# Editing a minibinder against replication factor A protein 3

The target was replication factor A protein 3 from a Microbotryomycetes fungus, a subunit of the complex that coats single-stranded DNA. Its site combined a largely hydrophobic helix, strands bearing charged side chains, and the surrounding loops.

Target sequence: MERPTPRVNSVGLSQMGAGKVVRVVGKVISLDGDYAVLELSDGGQVRVKLSRSANLADTYVEVIGKIDGEGSMSELSSCNMGASIDMPLLEKVTELWAQYPNIFPSENE

Starting binder sequence: MESRSEREKRIARKLVASIAIFVEVMLAELKILFDNVREMAEEIRRDKPNAEQKRENLRQYIERQAEYYAQDGESLVELLLEIIDQ

Here is the predicted structure of the unmutated complex.
Amino acid sequence: MERPTPRVNSVGLSQMGAGKVVRVVGKVISLDGDYAVLELSDGGQVRVKLSRSANLADTYVEVIGKIDGEGSMSELSSCNMGASIDMPLLEKVTELWAQYPNIFPSENE
Amino acid sequence: MESRSEREKRIARKLVASIAIFVEVMLAELKILFDNVREMAEEIRRDKPNAEQKRENLRQYIERQAEYYAQDGESLVELLLEIIDQ
């Protein structure tokens, strides 16, 4: 059975190793050339190297990408998510995911 | 050590607890989905010059969420079957 890509906040991103593929949802706080900085559900930030196919247009986006190192990742795919997200509710979802890996297993397990 | 009745109660508690946690998460995810879909649909109506691109964005968002929900549902079924065999 194919396991889903793990959803993480900034704490989860720092706890995973480089080379792991994760999904994050964040507010685009800067977009400069081929890079974006996202604010995640726990308030931490990630710097994302965008692929040529990325089309970040909304305030909130989801990025699936590979962790490059502390606080950075390379985008594999992305999706626009509109002008607002209930980030406290998303943080609750992310925390429950981490608390119950037997219910919500991921591909890195 | 564990009677048949005690085993059946233990299994029932694990099934109920697992389902309850899954439902709590799914309700939160569906609320997020509902709010986002509603907002993105309103943006399509409000921004007619960009409506086609915004419609494509909404389609991609819905499709990604549906894939995640399918994967989560499959994982839950696998877990419940494992619990039954305990």

The 86-residue binder met this site with two helices. All structures and outcomes here came from computation, and none was measured. Each mutant was made from and compared with the template, the best design so far, and its edits were carried forward only where stated.

## 1. Arginine 64 to phenylalanine, serine 75 to threonine

Predicted affinity fell sharply with these second-helix edits. Arg64 had formed a salt bridge with target Glu62 and a hydrogen bond with target Ser77. Phenylalanine lay against the same strands but supplied neither bond, while Thr75 added contact with target Pro4. The lost polar bonds were a plausible cause, though the edits were not separated.

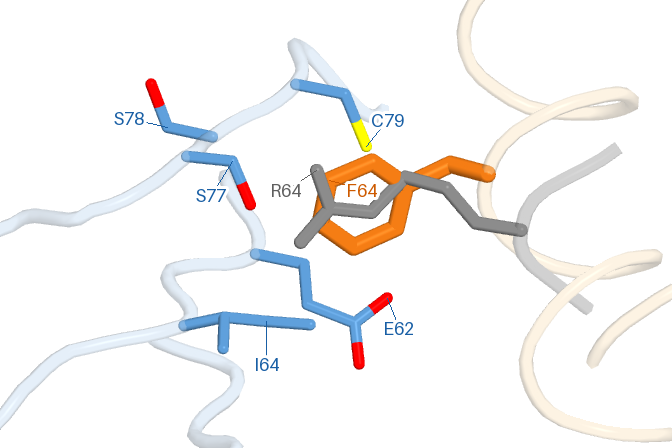
Arginine 64 to phenylalanine, with the old side chain gray, the new one orange, and target Glu62, Ile64, Ser77, Ser78 and Cys79 blue. In every panel, a dashed line is a polar contact in that particular model; some don't hold up in repeat predictions, and the text doesn't count them.

## 2. Glutamine 71 to phenylalanine

This mutant was far less likely to bind, by the model. Gln71, on the second helix, had rested against target Pro4. A rigid ring may have fitted poorly beside that loop, but the mutant could not be placed reliably enough to tell.

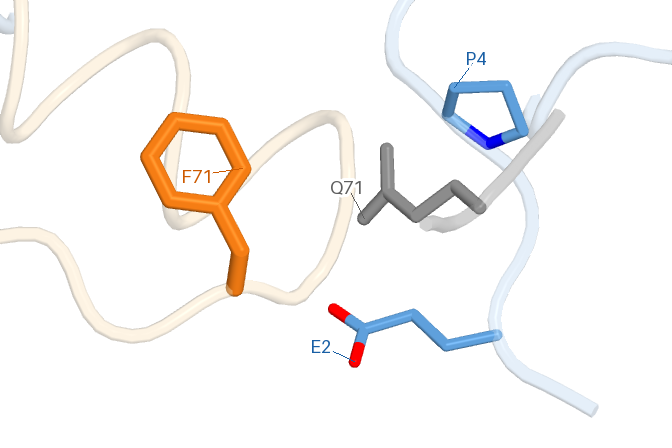
Glutamine 71 to phenylalanine, overlaid on the template's pose near target Glu2 and Pro4.

## 3. Glutamate 24 to isoleucine, arginine 64 to glutamine, tyrosine 68 to histidine, glutamine 71 to glycine

Together these edits were predicted to diminish binding greatly, and no dependable complex emerged. They removed the charges that had paired with target Lys92 and Glu62, and introduced glycine, which tends to destabilize helices. No single edit could be blamed.

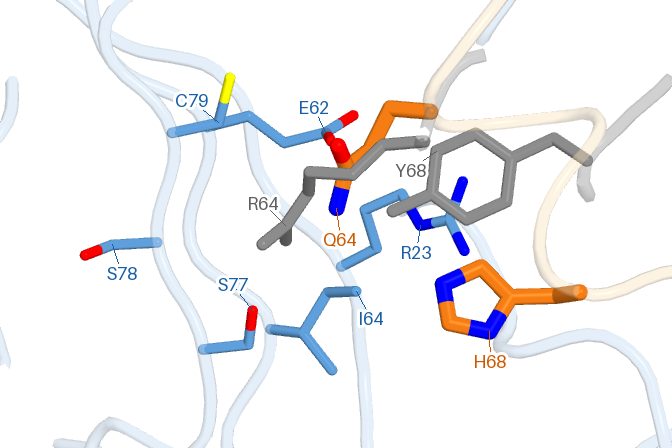
Arginine 64 to glutamine and tyrosine 68 to histidine, near target Arg23, Glu62 and Ser77.

## 4. Glutamine 65 to arginine

Predicted affinity held about level. Gln65, on the second helix, had only grazed target Glu62. Arginine formed a salt bridge with it but also approached the target's positive Arg23, so attraction and repulsion may have cancelled.

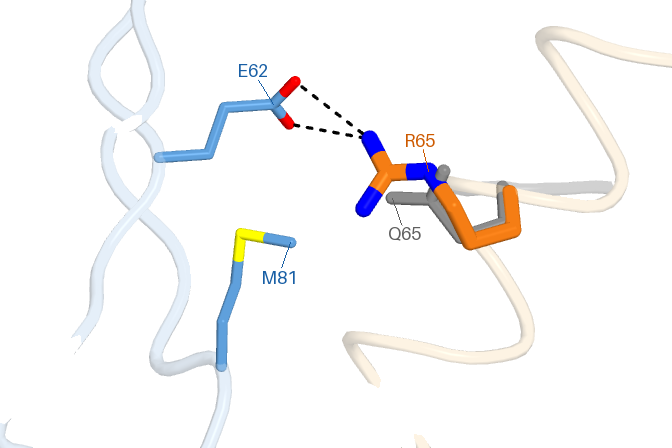
Glutamine 65 to arginine, with target Glu62 and Met81.

## 5. Lysine 31 to asparagine, arginine 64 to tyrosine

The model rated this mutant much less likely to bind and left its placement uncertain. Lys31, on the first helix, had leaned on target Leu89. Losing Arg64's pairing with target Glu62 was again a suspect, but the shorter side chain at 31 could also have contributed.

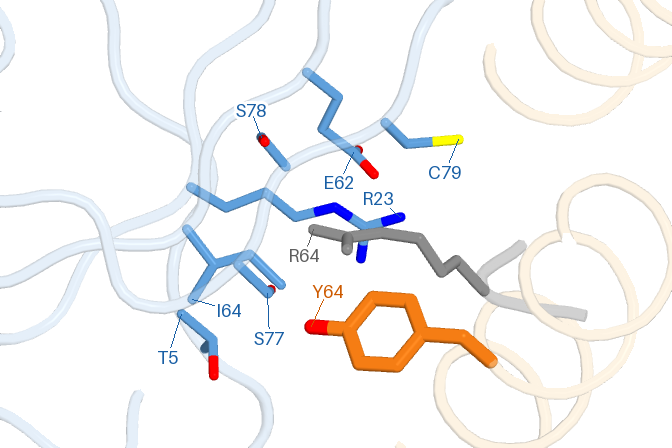
Arginine 64 to tyrosine, near target Arg23, Glu62, Ser77 and Cys79.

## 6. Methionine 40 to glutamine

Predicted affinity rose, and this mutant became the template. Met40, on the first helix, had touched target Met81 and Gly82, whereas glutamine kept only Gly82. Binder Asn36 gained a hydrogen bond to the backbone of target Ser84, and binder Glu78 lost its salt bridge to target Arg3. A polar residue may have suited this edge, although the contacts did not clearly explain the gain.

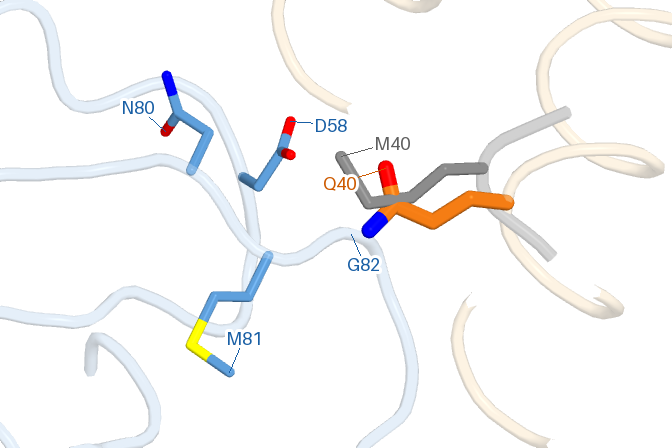
Methionine 40 to glutamine, with target Asp58, Asn80, Met81 and Gly82.

## 7. Tyrosine 68 to arginine

By the model, this mutant was about as likely to bind as the template. Tyr68, on the second helix, had lain against target Arg23 and hydrogen-bonded to target Glu62. Arginine instead touched target Pro4, close to the target's positive Arg7 and Arg23. A new hydrogen bond from binder Gln65 to Glu62 may have compensated.

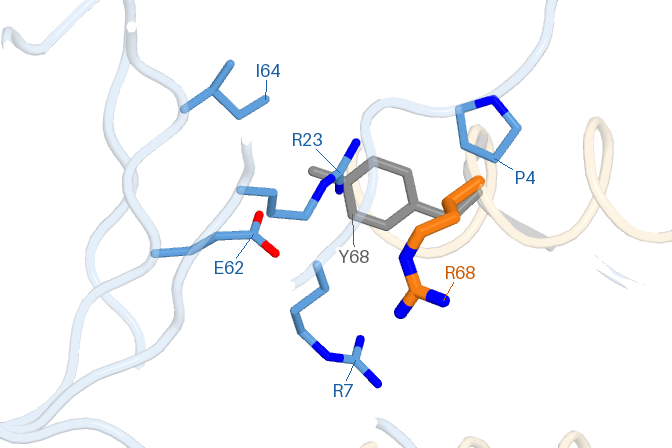
Tyrosine 68 to arginine, among target Pro4, Arg7, Arg23 and Glu62.

## 8. Glutamate 39 to aspartate, tyrosine 68 to histidine

This pair was predicted to boost binding, and both edits entered the template. On the first helix, Glu39 had merely brushed target Ser84, while the shorter aspartate hydrogen-bonded to it. His68 preserved tyrosine's contacts and added a hydrogen bond to target Arg23, and binder Arg64 settled against target Glu62 and Ser78. Better-placed polar groups probably helped, at either position or both.

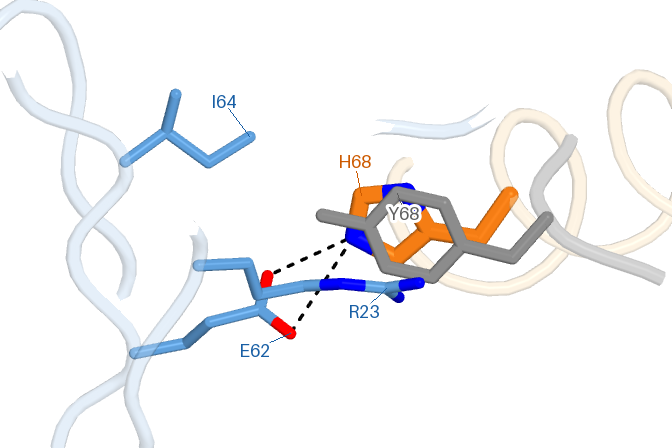
Tyrosine 68 to histidine, with target Arg23, Glu62 and Ile64.

## 9. Leucine 79 to tyrosine

Predicted binding scarcely changed. Late in the second helix, tyrosine kept leucine's contact with target Ile103 and also reached target Asn102. Covering more of this loop was apparently not enough by itself.

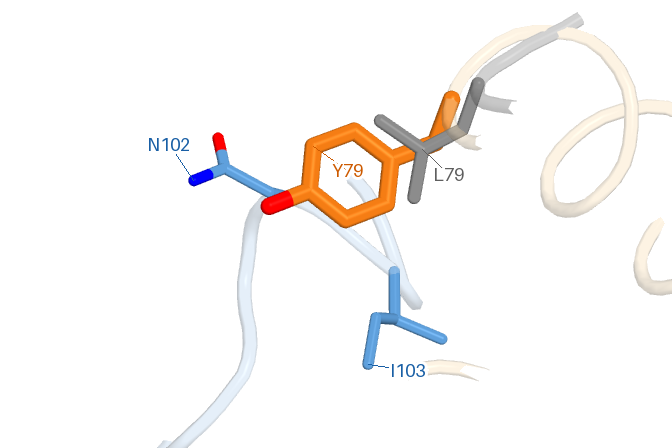
Leucine 79 to tyrosine, beside target Asn102 and Ile103.

## 10. Glutamate 74 to proline

This edit lowered predicted affinity. Both residues touched target Met1, but neighboring binder Ser75 lost contact with target Pro4. Proline lacks the backbone hydrogen that bonds one helical turn to another, so it may have distorted the second helix.

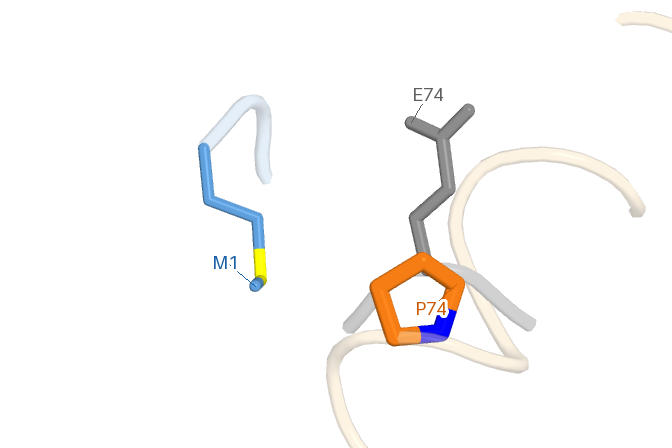
Glutamate 74 to proline, beside target Met1.

## 11. Isoleucine 32 to glutamine, serine 75 to isoleucine

Predicted affinity dropped steeply, leaving no trustworthy arrangement of the chains. Ile32, on the first helix, had nestled against target Leu89 and Leu90, and Ser75 against target Pro4. A polar amide would be a poor partner for those leucines, though the edit at 75 might have shared responsibility.

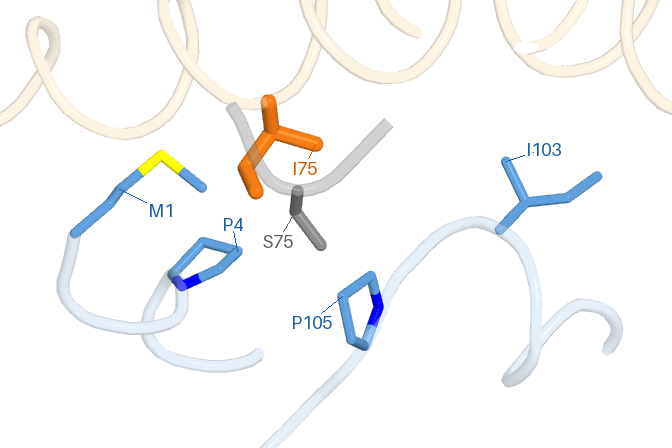
Serine 75 to isoleucine, with target Met1, Pro4, Ile103 and Pro105.

## 12. Glutamine 60 to lysine

The mutant was about equally likely to bind, by the model. Old and new side chains at this second-helix position only skimmed target Cys79, and the added charge found no partner.

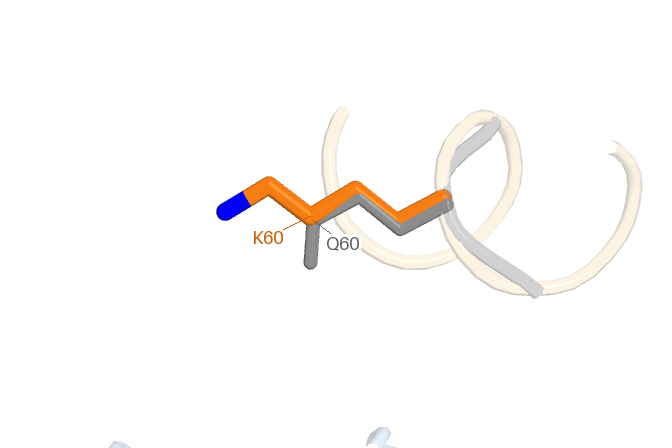
Glutamine 60 to lysine, with no target residue near enough to draw.

## 13. Alanine 28 to isoleucine

Predicted affinity stayed much the same. Ala28, on the first helix, had touched target Leu89, and isoleucine extended to target Val93 as well. There seemed to be room for a larger hydrophobic group but little reward for it.

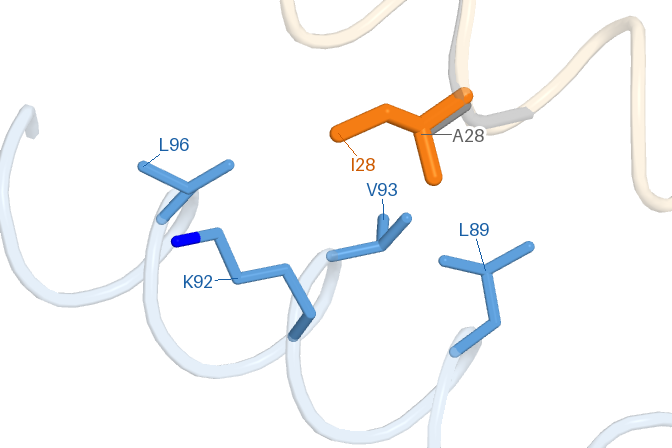
Alanine 28 to isoleucine, facing target Leu89, Lys92, Val93 and Leu96.

## 14. Isoleucine 21 to tyrosine, valine 25 to tyrosine

These first-helix edits were predicted to diminish binding severely. Tyr21 spread onto target Leu96 and Gln99, while position 25 traded target Phe104 for Val93 and Trp97. However, binder Phe22 lost target Ile103 and Phe104, and binder Ala28 lost target Leu89. The bulky rings may have propped the helix away from its hydrophobic seat.

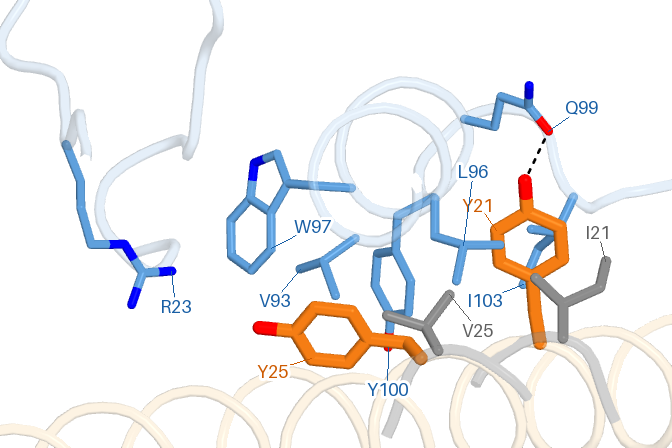
Isoleucine 21 and valine 25 each to tyrosine, near target Val93, Leu96, Trp97, Tyr100 and Ile103.

## 15. Alanine 28 to tryptophan, asparagine 57 to histidine, histidine 68 to glutamine, leucine 79 to isoleucine

By the model, binding became far less likely. Trp28, His57 and Ile79 retained their respective target partners, Leu89, Asn80 and Ile103. Gln68 held target Arg23 but let go of Glu62. Since Arg68 had given up Glu62 without penalty, the contacts did not readily explain so large a fall.

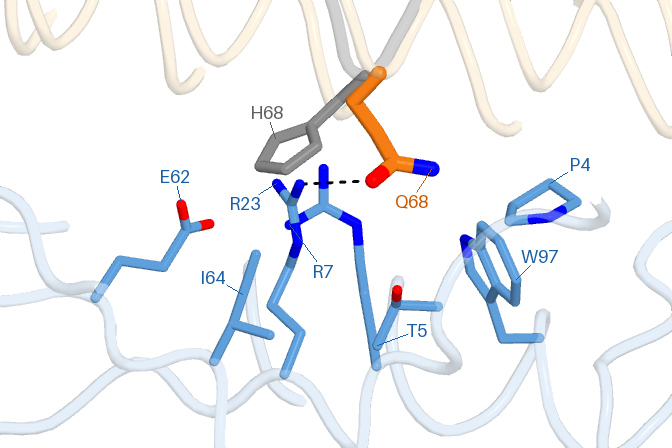
Histidine 68 to glutamine, near target Arg7, Arg23, Glu62 and Trp97.

## 16. Alanine 17 to phenylalanine, aspartate 72 to serine, serine 75 to tyrosine, leucine 79 to tyrosine

This mutant was more likely to bind, by the model, and became the template. On the first helix, Phe17 reached target Tyr100, where alanine had made no lasting contact. Ser75 had touched only target Pro4, but tyrosine also covered target Arg3, Ile103, Phe104 and Pro105. Ser72 rested on Pro4, and Tyr79 again added target Asn102.

Broad aromatic contact with these loops plausibly outweighed the loss of binder His68's hydrogen bond to target Glu62. Tyr79 alone had been neutral, so the gain seemed to need at least one other edit.

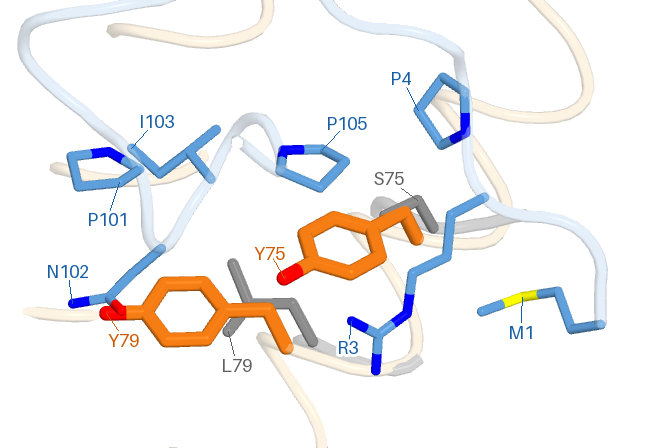
Serine 75 and leucine 79 each to tyrosine, near target Arg3, Pro4, Asn102, Ile103 and Pro105.

## 17. Asparagine 36 to serine, alanine 66 to leucine

Little changed in predicted affinity. Ser36 kept asparagine's hydrogen bond to the backbone of target Met81 but lost target Ser84 and Ile85. Binder Ile32 picked up Ile85, perhaps offsetting this. Position 66, on the second helix, had no persistent target contact before or after.

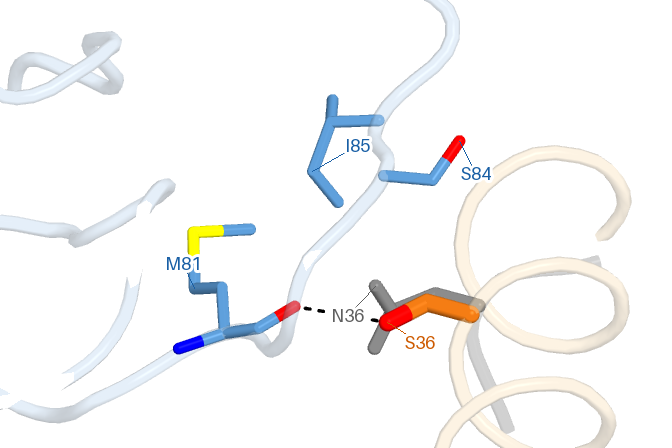
Asparagine 36 to serine, with target Met81, Ser84 and Ile85.

## 18. Phenylalanine 17 to leucine, phenylalanine 22 to tryptophan, glutamate 29 to tyrosine, glutamate 43 to histidine

Predicted affinity fell with these first-helix edits. Leu17 no longer reached target Tyr100, while Trp22 kept phenylalanine's partners. Tyr29 replaced a salt bridge to target Arg7 with a hydrogen bond, and His43 lost glutamate's bond to the backbone of target Ala83. Any of these losses could have contributed.

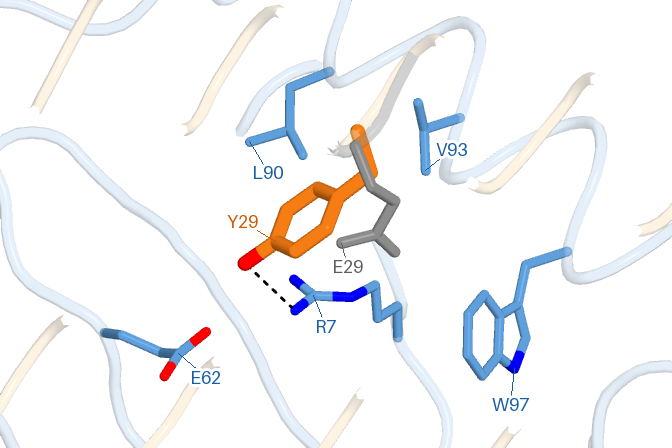
Glutamate 29 to tyrosine, near target Arg7, Leu90 and Val93.

## The final design and what the target wanted

The best design was mutant 16, with predicted affinity far above that of the starting binder. It carried Phe17, Asp39, Gln40, His68, Ser72, Tyr75 and Tyr79.

Final binder sequence: MESRSEREKRIARKLVFSIAIFVEVMLAELKILFDNVRDQAEEIRRDKPNAEQKRENLRQYIERQAEHYAQSGEYLVEYLLEIIDQ

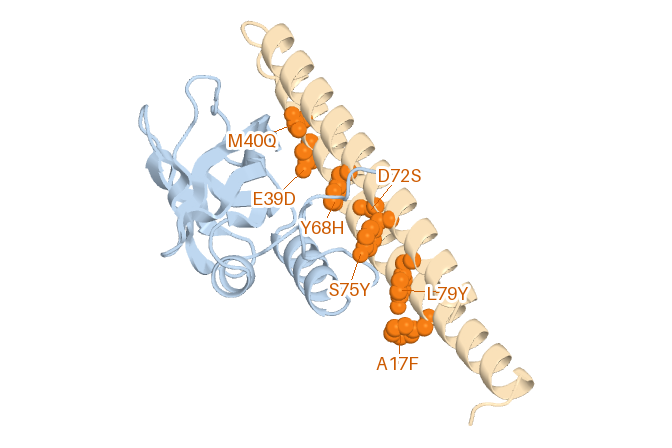
The final complex, with the target pale blue, the binder pale orange, and side chains that differ from the start as orange spheres.

The predictions favored a hydrophobic first-helix face, with binder Ile21, Phe22, Val25 and Ile32 covering the target's nonpolar surface from Leu89 to Phe104. They also favored aromatic residues at binder positions 17, 75 and 79 against the target's loops, as a group with Ser72.

Elsewhere they favored polar partners: binder Arg64 for target Glu62, binder Glu29 for target Arg7, binder His68 near target Arg23, and binder Asn36, Asp39, Gln40 and Glu43 along target Met81 to Ser84. Positions 36 and 68 tolerated some variation.

The predictions argued against phenylalanine at binder position 71 and proline at 74, each tested alone. Replacing Arg64, making position 32 polar, or putting tyrosines at both 21 and 25 also looked best avoided, although that evidence came only from combined edits.